Antibody changes at the surface of a bacterial cupin

The binder, an antibody Fv, covered a patch of strands and neighbouring loops on a bacterial cupin domain-containing protein. This surface mixed acidic side chains with an arginine and small, uncharged residues. All structures and binding effects here were computational predictions, not measurements.

Target: MAIEIVDVTGLARDVKKRKVIMNTRKMHAWEHYLAEPGDHTDMHCHPGDQTFMVLEGECTMRFPDGGESVMKPGVVALIEGGSFYQLVNTHDGPTVLMGTRTGPNAANQHINHETRENTRAPSDREAKVLGV

Starting design and first lead: VH: DVQLQESGPSLVKPSQTLSLTCSVTGDSVTSRGWSWIRKFPGNRLEYMGYVTHKGNTYYNPSLKSRISITRDTSKNQYYLDLNSVTTEDTATYYCANRMLQYWGQGTLVTVSA VL: DIVLTQSPATLSVTPGNSVSLSCRASQSIGPFIHWYQQKSHESPRLLIKFASRLESGIPSRFSGSGSGTDFTLSINSVETEDFGMYFCQQFDEKLATFGGGTKLEIK

Predicted complex (target, then binder):
């Protein structure tokens, strides 16, 4: 199918953290769910370029130098590959983001800022696809 | 504007259950998480626990199985039950949202024979 | 368990002077600390959230700084209405903990 259309407005509340909604060789899209106030990712980066847009709530993006940017619904961030960031739910309720990233989901890496290690282990199926 | 108000007894005897109500106005009790906090004589604050917007509960381990936080969506209220109280449970009790932005006025509960 | 240690326990200041209140965490908590003011017979009032973000309606003479384990609440040019108790509170874990407080009093 050359065109996919997905309504994501109801999906976020049924998932615990992350749901891939579109996945091709060149890019993938997902919903990211931060259920409670203060829920956050580690400080990390990915090799691929990505965007985030807040669908519901409020997300604060933090950087290694202590800087931050507040994202309300409709705000879009571009994060070039190798740039470190942390997502924080600063909403008194759930926050939902839509993400897009270059490359297929199976090839994604999650590089922790402190350890510089990839903290995303591929599934058995993904490991077969990647030849590892 | 979210407003919170505690209600319940001001005096409870040792070994009884302390039961408090928080009435919420300006928001639904199901739209966010809600907390109970207490302040002991001497200005020490203790976070007791909270209920999430989905109804899940998380309690301070120091209160072990003595604490229960519940809610009633039809009355737009949530509750604290603290079992087997002692004089060490004498404190001012506050209800608040999960982010601790909105606080009730507080209610002093004395545990005394 | 995350322990928050506030210092000093009491701080005496003449109105118009500036002060800094310290809060130290027993482990790194990133920016996940809030600051509260509580005056006699009142409920706590949120001043600063997430280490440095001023709550709406709080005067700009209040500011917060720090990350990791060492955090500071600063009051530039203290006013008479600023006297009272100040608490830090961590929000890095599901269950919050509070510091022991600093009493700000008139010198």
């Amino acid at each position: 199918m050359a065109i996919e259309i997905v309504d994501v407005t109801g999906l976020a509340r049924d998932v615990k953290k992350r749901k891939v909604i579109m996945n091709t060789r060149k890019m993938h899209a997902w919903e990211h769910y931060l259920a409670e106030p203060g829920d956050h990712t580690d400080m990390h980066c990915h090799p691929g370029d990505q965007t985030f847009m807040v669908l519901e709530g409020e997300c604060t993006m933090r950087f290694p130098d202590g800087g931050e940017s507040v994202m309300k619904p409709g705000v879009v961030a571009l994060i070039e590959g190798g740039s470190f960031y942390q997502l924080v739910n600063t909403h008194d309720g759930p926050t939902v983001l839509m993400g897009t990233r270059t490359g297929p989901n199976a090839a994604n890496q999650h590089i922790n800022h402190e350890t510089r290690e990839n903290t995303r282990a591929p599934s058995d199926r993904e490991a077969k696809v990647l030849g590892v | 504007d979210v407003q919170l108000q505690e209600s319940g007894p001001s005096l409870v005897k040792p070994s009884q259950t302390l039961s408090l109500t928080c009435s919420v106005t300006g928001d639904s009790v199901t739209s966010r998480g809600w907390s109970w906090i207490r302040k002991f004589p001497g200005n020490r604050l203790e976070y007791m626990g909270y209920v999430t917007h989905k109804g899940n509960t998380y309690y301070n381990p120091s209160l072990k199985s003595r604490i229960s936080i519940t809610r009633d969506t039809s009355k737009n209220q949530y509750y604290l039950d603290l079992n087997s109280v002692t004089t060490e449970d004498t404190a001012t009790y506050y209800c608040a949202n999960r982010m601790l932005q909105y606080w009730g006025q507080g209610t002093l509960v004395t545990v005394s024979a | 368990d995350i322990v928050l240690t506030q210092s000093p326990a009491t701080l005496s200041v003449t109105p118009g002077n500036s002060v800094s209140l310290s809060c130290r965490a027993s482990q790194s908590i990133g920016p996940f600390i809030h600051w509260y003011q509580q005056k006699s017979h009142e409920s706590p009032r949120l001043l600063i959230k997430f280490a440095s973000r001023l709550e709406s309606g709080i005067p700009s003479r209040f500011s917060g700084s720090g990350s990791g384990t060492d955090f500071t609440l600063s009051i530039n040019s203290v006013e008479t209405e600023d006297f009272g108790m100040y608490f830090c509170q961590q929000f890095d874990e599901k269950l919050a903990t509070f510091g022991g407080g600093t009493k700000l009093e008139i010198k």

Numbering ran sequentially along each chain. Binder residues are marked heavy or light; all others belong to the target.

1. The changes were heavy R98→K and light P31→G, F50→Y and K94→F. Heavy R98 had paired with E36 and rested on P37; light P31 had met R62, light F50 had covered T90, and light K94 had grazed E36. The binder showed a large predicted loss in affinity relative to the current lead. No reliable complex emerged, leaving the cause unresolved.

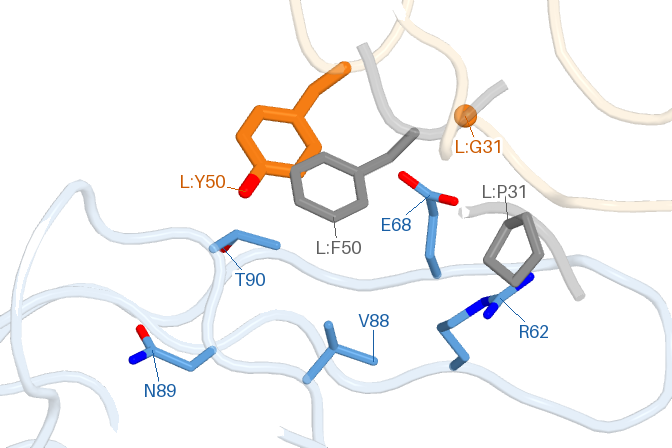
Light F50→Y and P31→G near target R62, V88 and T90, with old side chains gray, new ones orange and target residues blue. Throughout, dashed lines are the polar contacts of just the one model drawn; a bond that most other predictions lack is treated as absent in the text.

2. This trial combined heavy Y58→I and Q101→N with light P31→I and F91→Y. Heavy Y58 had lacked stable contacts, heavy Q101 had brushed D92, light P31 had met R62, and light F91 had lain against P37 and G38. Predicted affinity was severely compromised. The binding mode became uncertain; tyrosine's hydroxyl may have suited that small, nonpolar patch poorly.

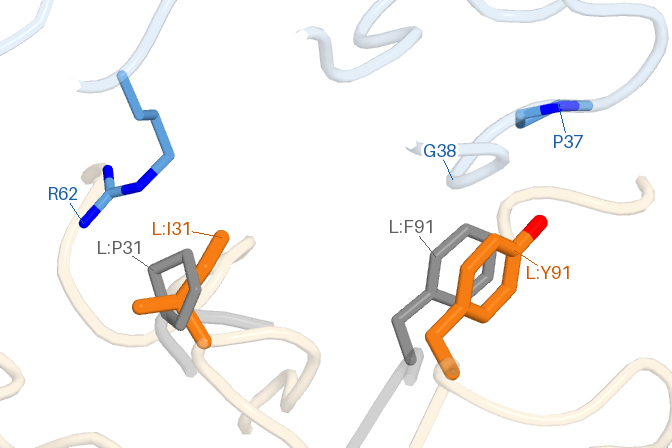
Light F91→Y and P31→I near target P37, G38 and R62.

3. Heavy Y50→F and R98→A accompanied light F32→V and F91→Y. Heavy Y50 had grazed E36, heavy R98 had engaged E36 and P37, and the light rings had covered H40 and V88 (light F32) and P37 and G38 (light F91). Computed affinity moved sharply downward. No dependable placement remained, perhaps because alanine and valine left gaps.

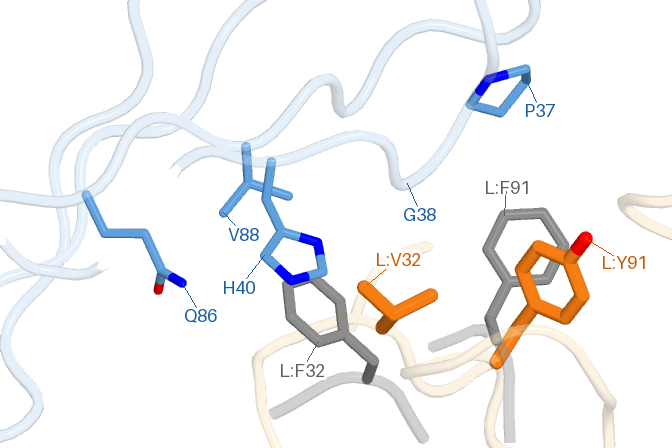
Light F32→V and F91→Y near target P37, G38, H40 and V88.

4. The changes were heavy Y58→M and R98→P and light S52→I and F91→Y. Only heavy R98, at E36 and P37, and light F91, at P37 and G38, had held steady contacts. Predicted affinity fell far below the lead's. The complex was poorly defined. Proline may have distorted heavy CDR3, though the recurring light tyrosine was also suspect.

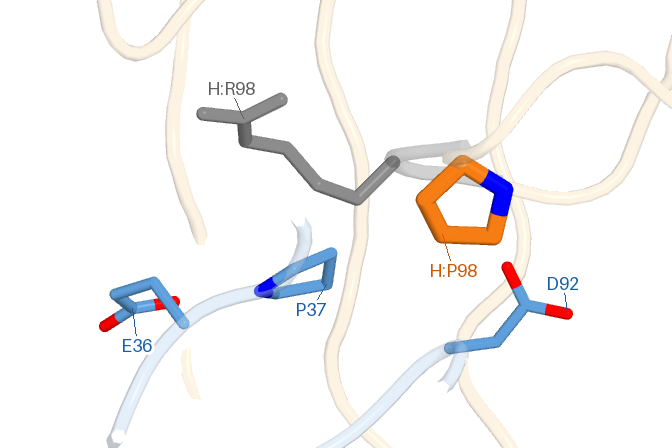
Heavy R98→P near target E36, P37 and D92.

5. Heavy K54→V joined light G30→D, P31→I and E93→T. Heavy K54 had skimmed R13 and Y33, light P31 had leaned on R62, and the others had lacked lasting contacts. Predicted affinity improved, and this became the current lead. Light D30 formed a salt bridge with R62 while light I31 lay against it; heavy V54 and light T93 made no steady contact. The binder shifted, and heavy H53 gained a hydrogen bond to Y33. Complementing the arginine's charge plausibly helped, although no change was tested alone.

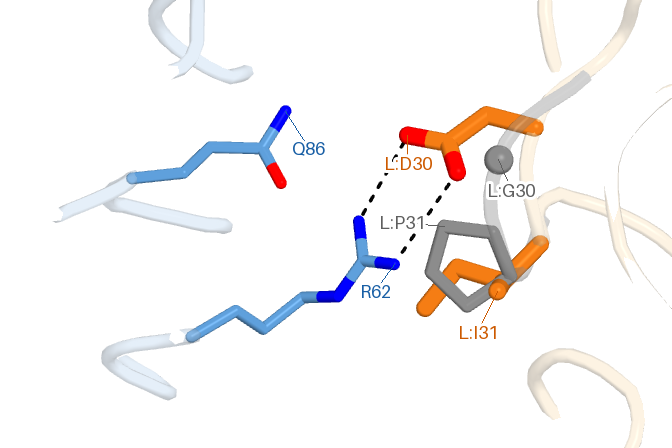
Light P31→I and G30→D near target R62 and Q86.

6. Heavy R32→I came with light I31→F, R53→K and F91→I. Heavy R32 had paired with D92, light I31 had met R62, and light F91 had touched P37. Light R53 had bridged to E58 and E68 and hydrogen-bonded to T60. Modelled affinity moved steeply downward. No trustworthy complex formed. Isoleucine could not pair with D92, and lysine may have lacked arginine's reach across several partners.

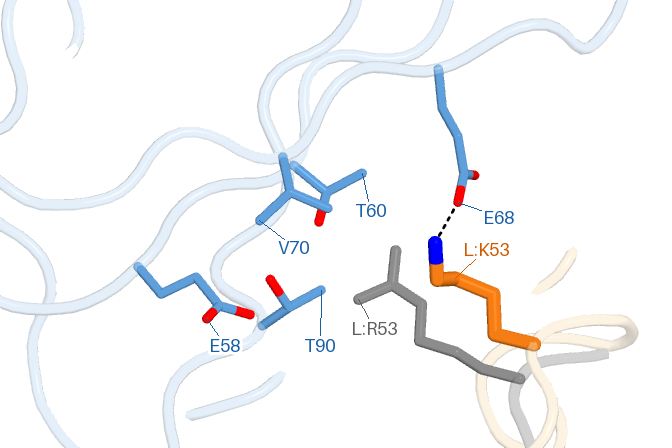
Light R53→K near target E58, T60 and E68.

7. The changes were heavy R32→T and Y50→I and light F32→W. The old residues had, respectively, paired with D92, hydrogen-bonded to E36, and covered H40 and V88. The binder showed a large computed loss in affinity. Its position was uncertain. Losing polar partners for the acids probably hurt, and tryptophan may have been too bulky.

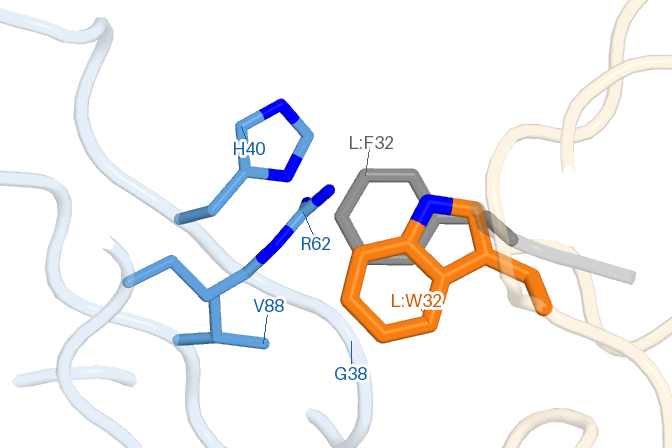
Light F32→W near target G38, H40 and V88.

8. Heavy Y50→F was combined with light D30→N and D92→P. Heavy Y50 had hydrogen-bonded to E36, light D30 had paired with R62, and light D92 had brushed H40. Predicted affinity was badly compromised. No credible arrangement emerged. The first two changes preserved shape but removed a hydroxyl and a charge, suggesting that those groups mattered, unless the proline was responsible.

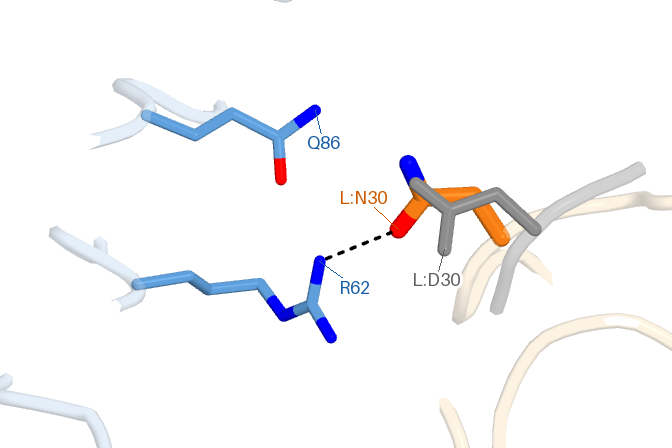
Light D30→N near target R62 and Q86.

9. This trial made heavy R32→K, Y50→Q and Q101→N and light K94→P. Heavy R32 had paired with target D92, heavy Y50 and light K94 had engaged E36, and heavy Q101 had lacked steady contact. Expected affinity dropped sharply. The complex could not be placed reliably. Keeping the positive charge at heavy 32 was insufficient here, possibly because E36's partners changed too.

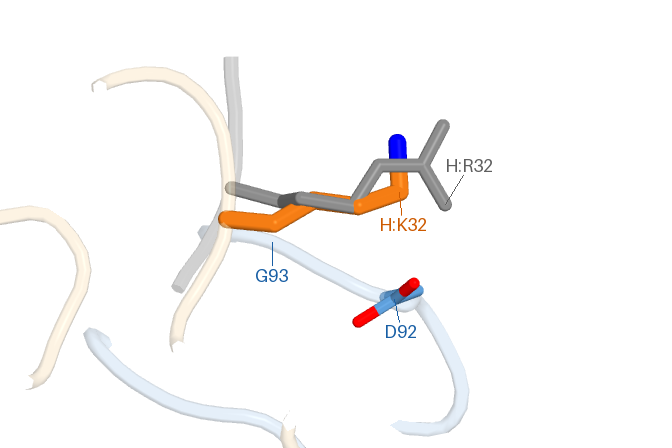
Heavy R32→K near target D92 and G93.

10. Heavy R32→A and H53→L accompanied light F32→W and F50→M. Heavy R32 had paired with D92; heavy H53 had hydrogen-bonded to Y33 and rested on A35 and P94. Light F32 had covered H40 and V88, and light F50 had covered T90. A large loss in affinity was predicted. The binding mode was unresolved; neither alanine nor leucine could supply the former polar bonds, a likely cost.

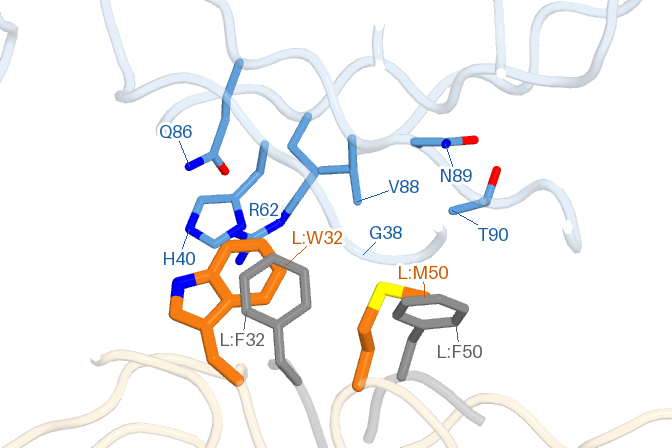
Light F32→W and F50→M near target H40, V88 and T90.

11. The changes were heavy Y58→R and R98→Y and light F50→G and F91→L. Heavy Y58 had grazed E36, heavy R98 had engaged E36 and P37, light F50 had covered T90, and light F91 had met P37. Computed affinity was severely compromised. No convincing complex remained, perhaps because flat rings fitted T90 and P37 better than their replacements.

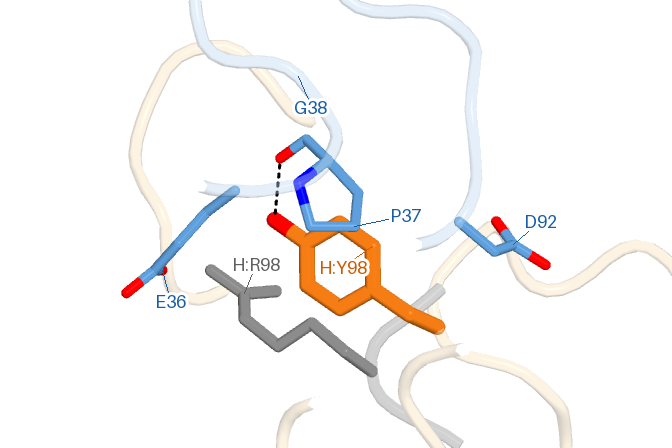
Heavy R98→Y near target E36, P37 and D92.

12. This trial made heavy V29→I, S31→K and Q101→S. Only heavy S31 had touched the target, lightly, at D92, G93 and P94. Predicted affinity moved upward, making this the current lead. Heavy K31 skimmed the same residues, heavy S101 brushed D92, and heavy I29 made no steady contact. Heavy N97 newly pressed against D92, and heavy M99 against H91. The benefit seemed indirect, perhaps from heavy CDR3 settling closer.

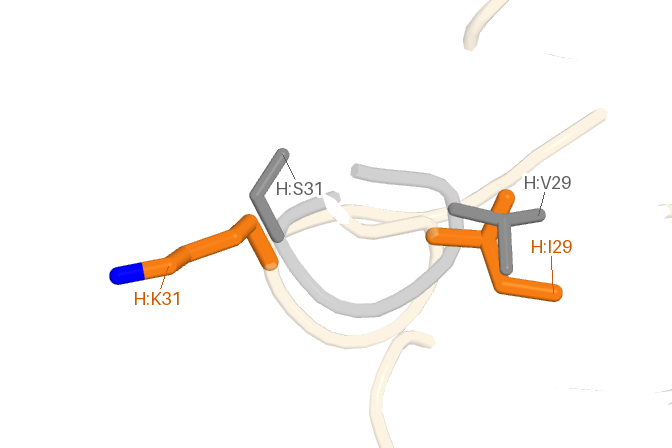
Heavy S31→K and V29→I, with no target residue close enough to be drawn.

13. Heavy T52→N and R98→K joined light I33→F and A96→S. Heavy T52 had grazed E36, heavy R98 had paired with E36 and rested on P37, and neither light residue had held a contact. The binder showed a predicted gain in affinity and became the current lead. Heavy N52 hydrogen-bonded to E36, while heavy K98 kept only P37; the new light residues made no steady contact. Light K94 lost its salt bridge to E36, and light F91 its contact with G38. Asparagine may have compensated, but the contacts did not fully explain the gain. Heavy R98→K, also present in trial 1, was evidently tolerable in this setting.

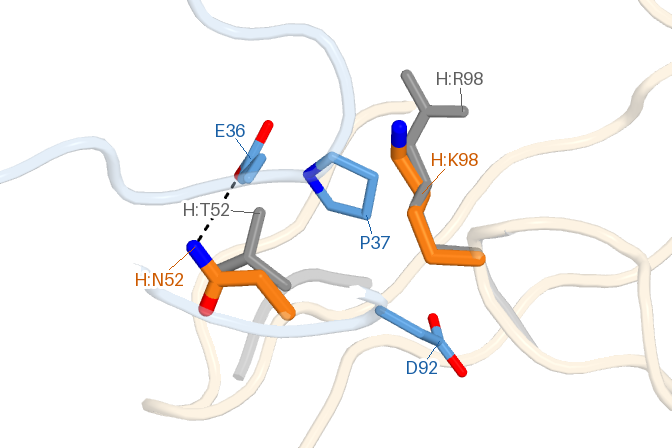
Heavy R98→K and T52→N near target E36, P37 and D92.

14. The changes were heavy N52→P and light I31→L and F50→H. The old residues had, respectively, hydrogen-bonded to E36, leaned on R62 and covered T90. Predicted affinity was heavily compromised. The placement became unreliable. Proline could not donate a hydrogen bond, and histidine may have been too polar for the T90 contact.

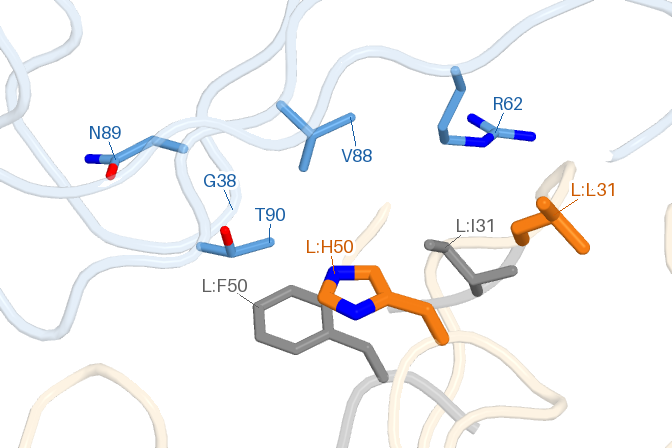
Light F50→H and I31→L near target R62, V88 and T90.

15. Heavy R32→H, N52→D and S101→P came with light R53→T. Heavy R32 had paired with D92, heavy N52 had bonded to E36, heavy S101 had brushed D92, and light R53 had engaged T60 and E68. Modelled affinity moved far downward. No well-defined complex emerged. Aspartate probably repelled E36, while both arginine salt bridges were put at risk.

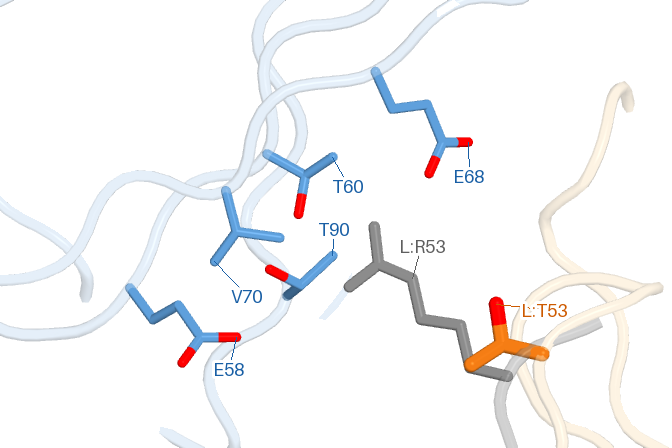
Light R53→T near target E58, T60 and E68.

The best design came from trial 13 and carried the changes of trials 5, 12 and 13. Its interface was confidently modelled, and its predicted binding was far better than the start's.

Final design: VH: DVQLQESGPSLVKPSQTLSLTCSVTGDSITKRGWSWIRKFPGNRLEYMGYVNHVGNTYYNPSLKSRISITRDTSKNQYYLDLNSVTTEDTATYYCANKMLSYWGQGTLVTVSA VL: DIVLTQSPATLSVTPGNSVSLSCRASQSIDIFFHWYQQKSHESPRLLIKFASRLESGIPSRFSGSGSGTDFTLSINSVETEDFGMYFCQQFDTKLSTFGGGTKLEIK

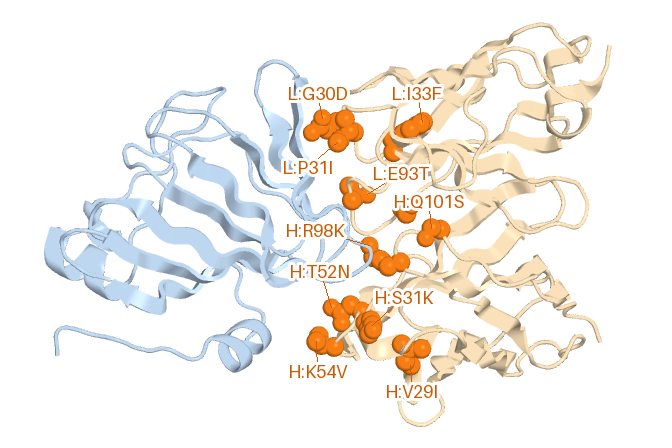
The final complex, with target pale blue, binder pale orange and side chains differing from the start as orange spheres.

The predictions favored complementary charges around a nonpolar contact surface: heavy R32 for target D92, light R53 for E68 and T60, and acidic light D30 for R62, with light I31 alongside. Target E36 was served by neutral hydrogen-bond donors, heavy Y50 and N52, and Y33 by heavy H53. In heavy CDR3, N97 and M99 held D92, while M99 and the long side chain of K98 covered P37. Phenylalanines suited light 32, over G38, H40 and V88, and light 50, over T90.

The predictions disfavored sets that replaced heavy R32 or Y50 or light F32, F50, R53 or F91, even conservatively, as well as those introducing loop prolines or an acid beside E36. Because changes always came in groups, these preferences remained inferences about individual positions.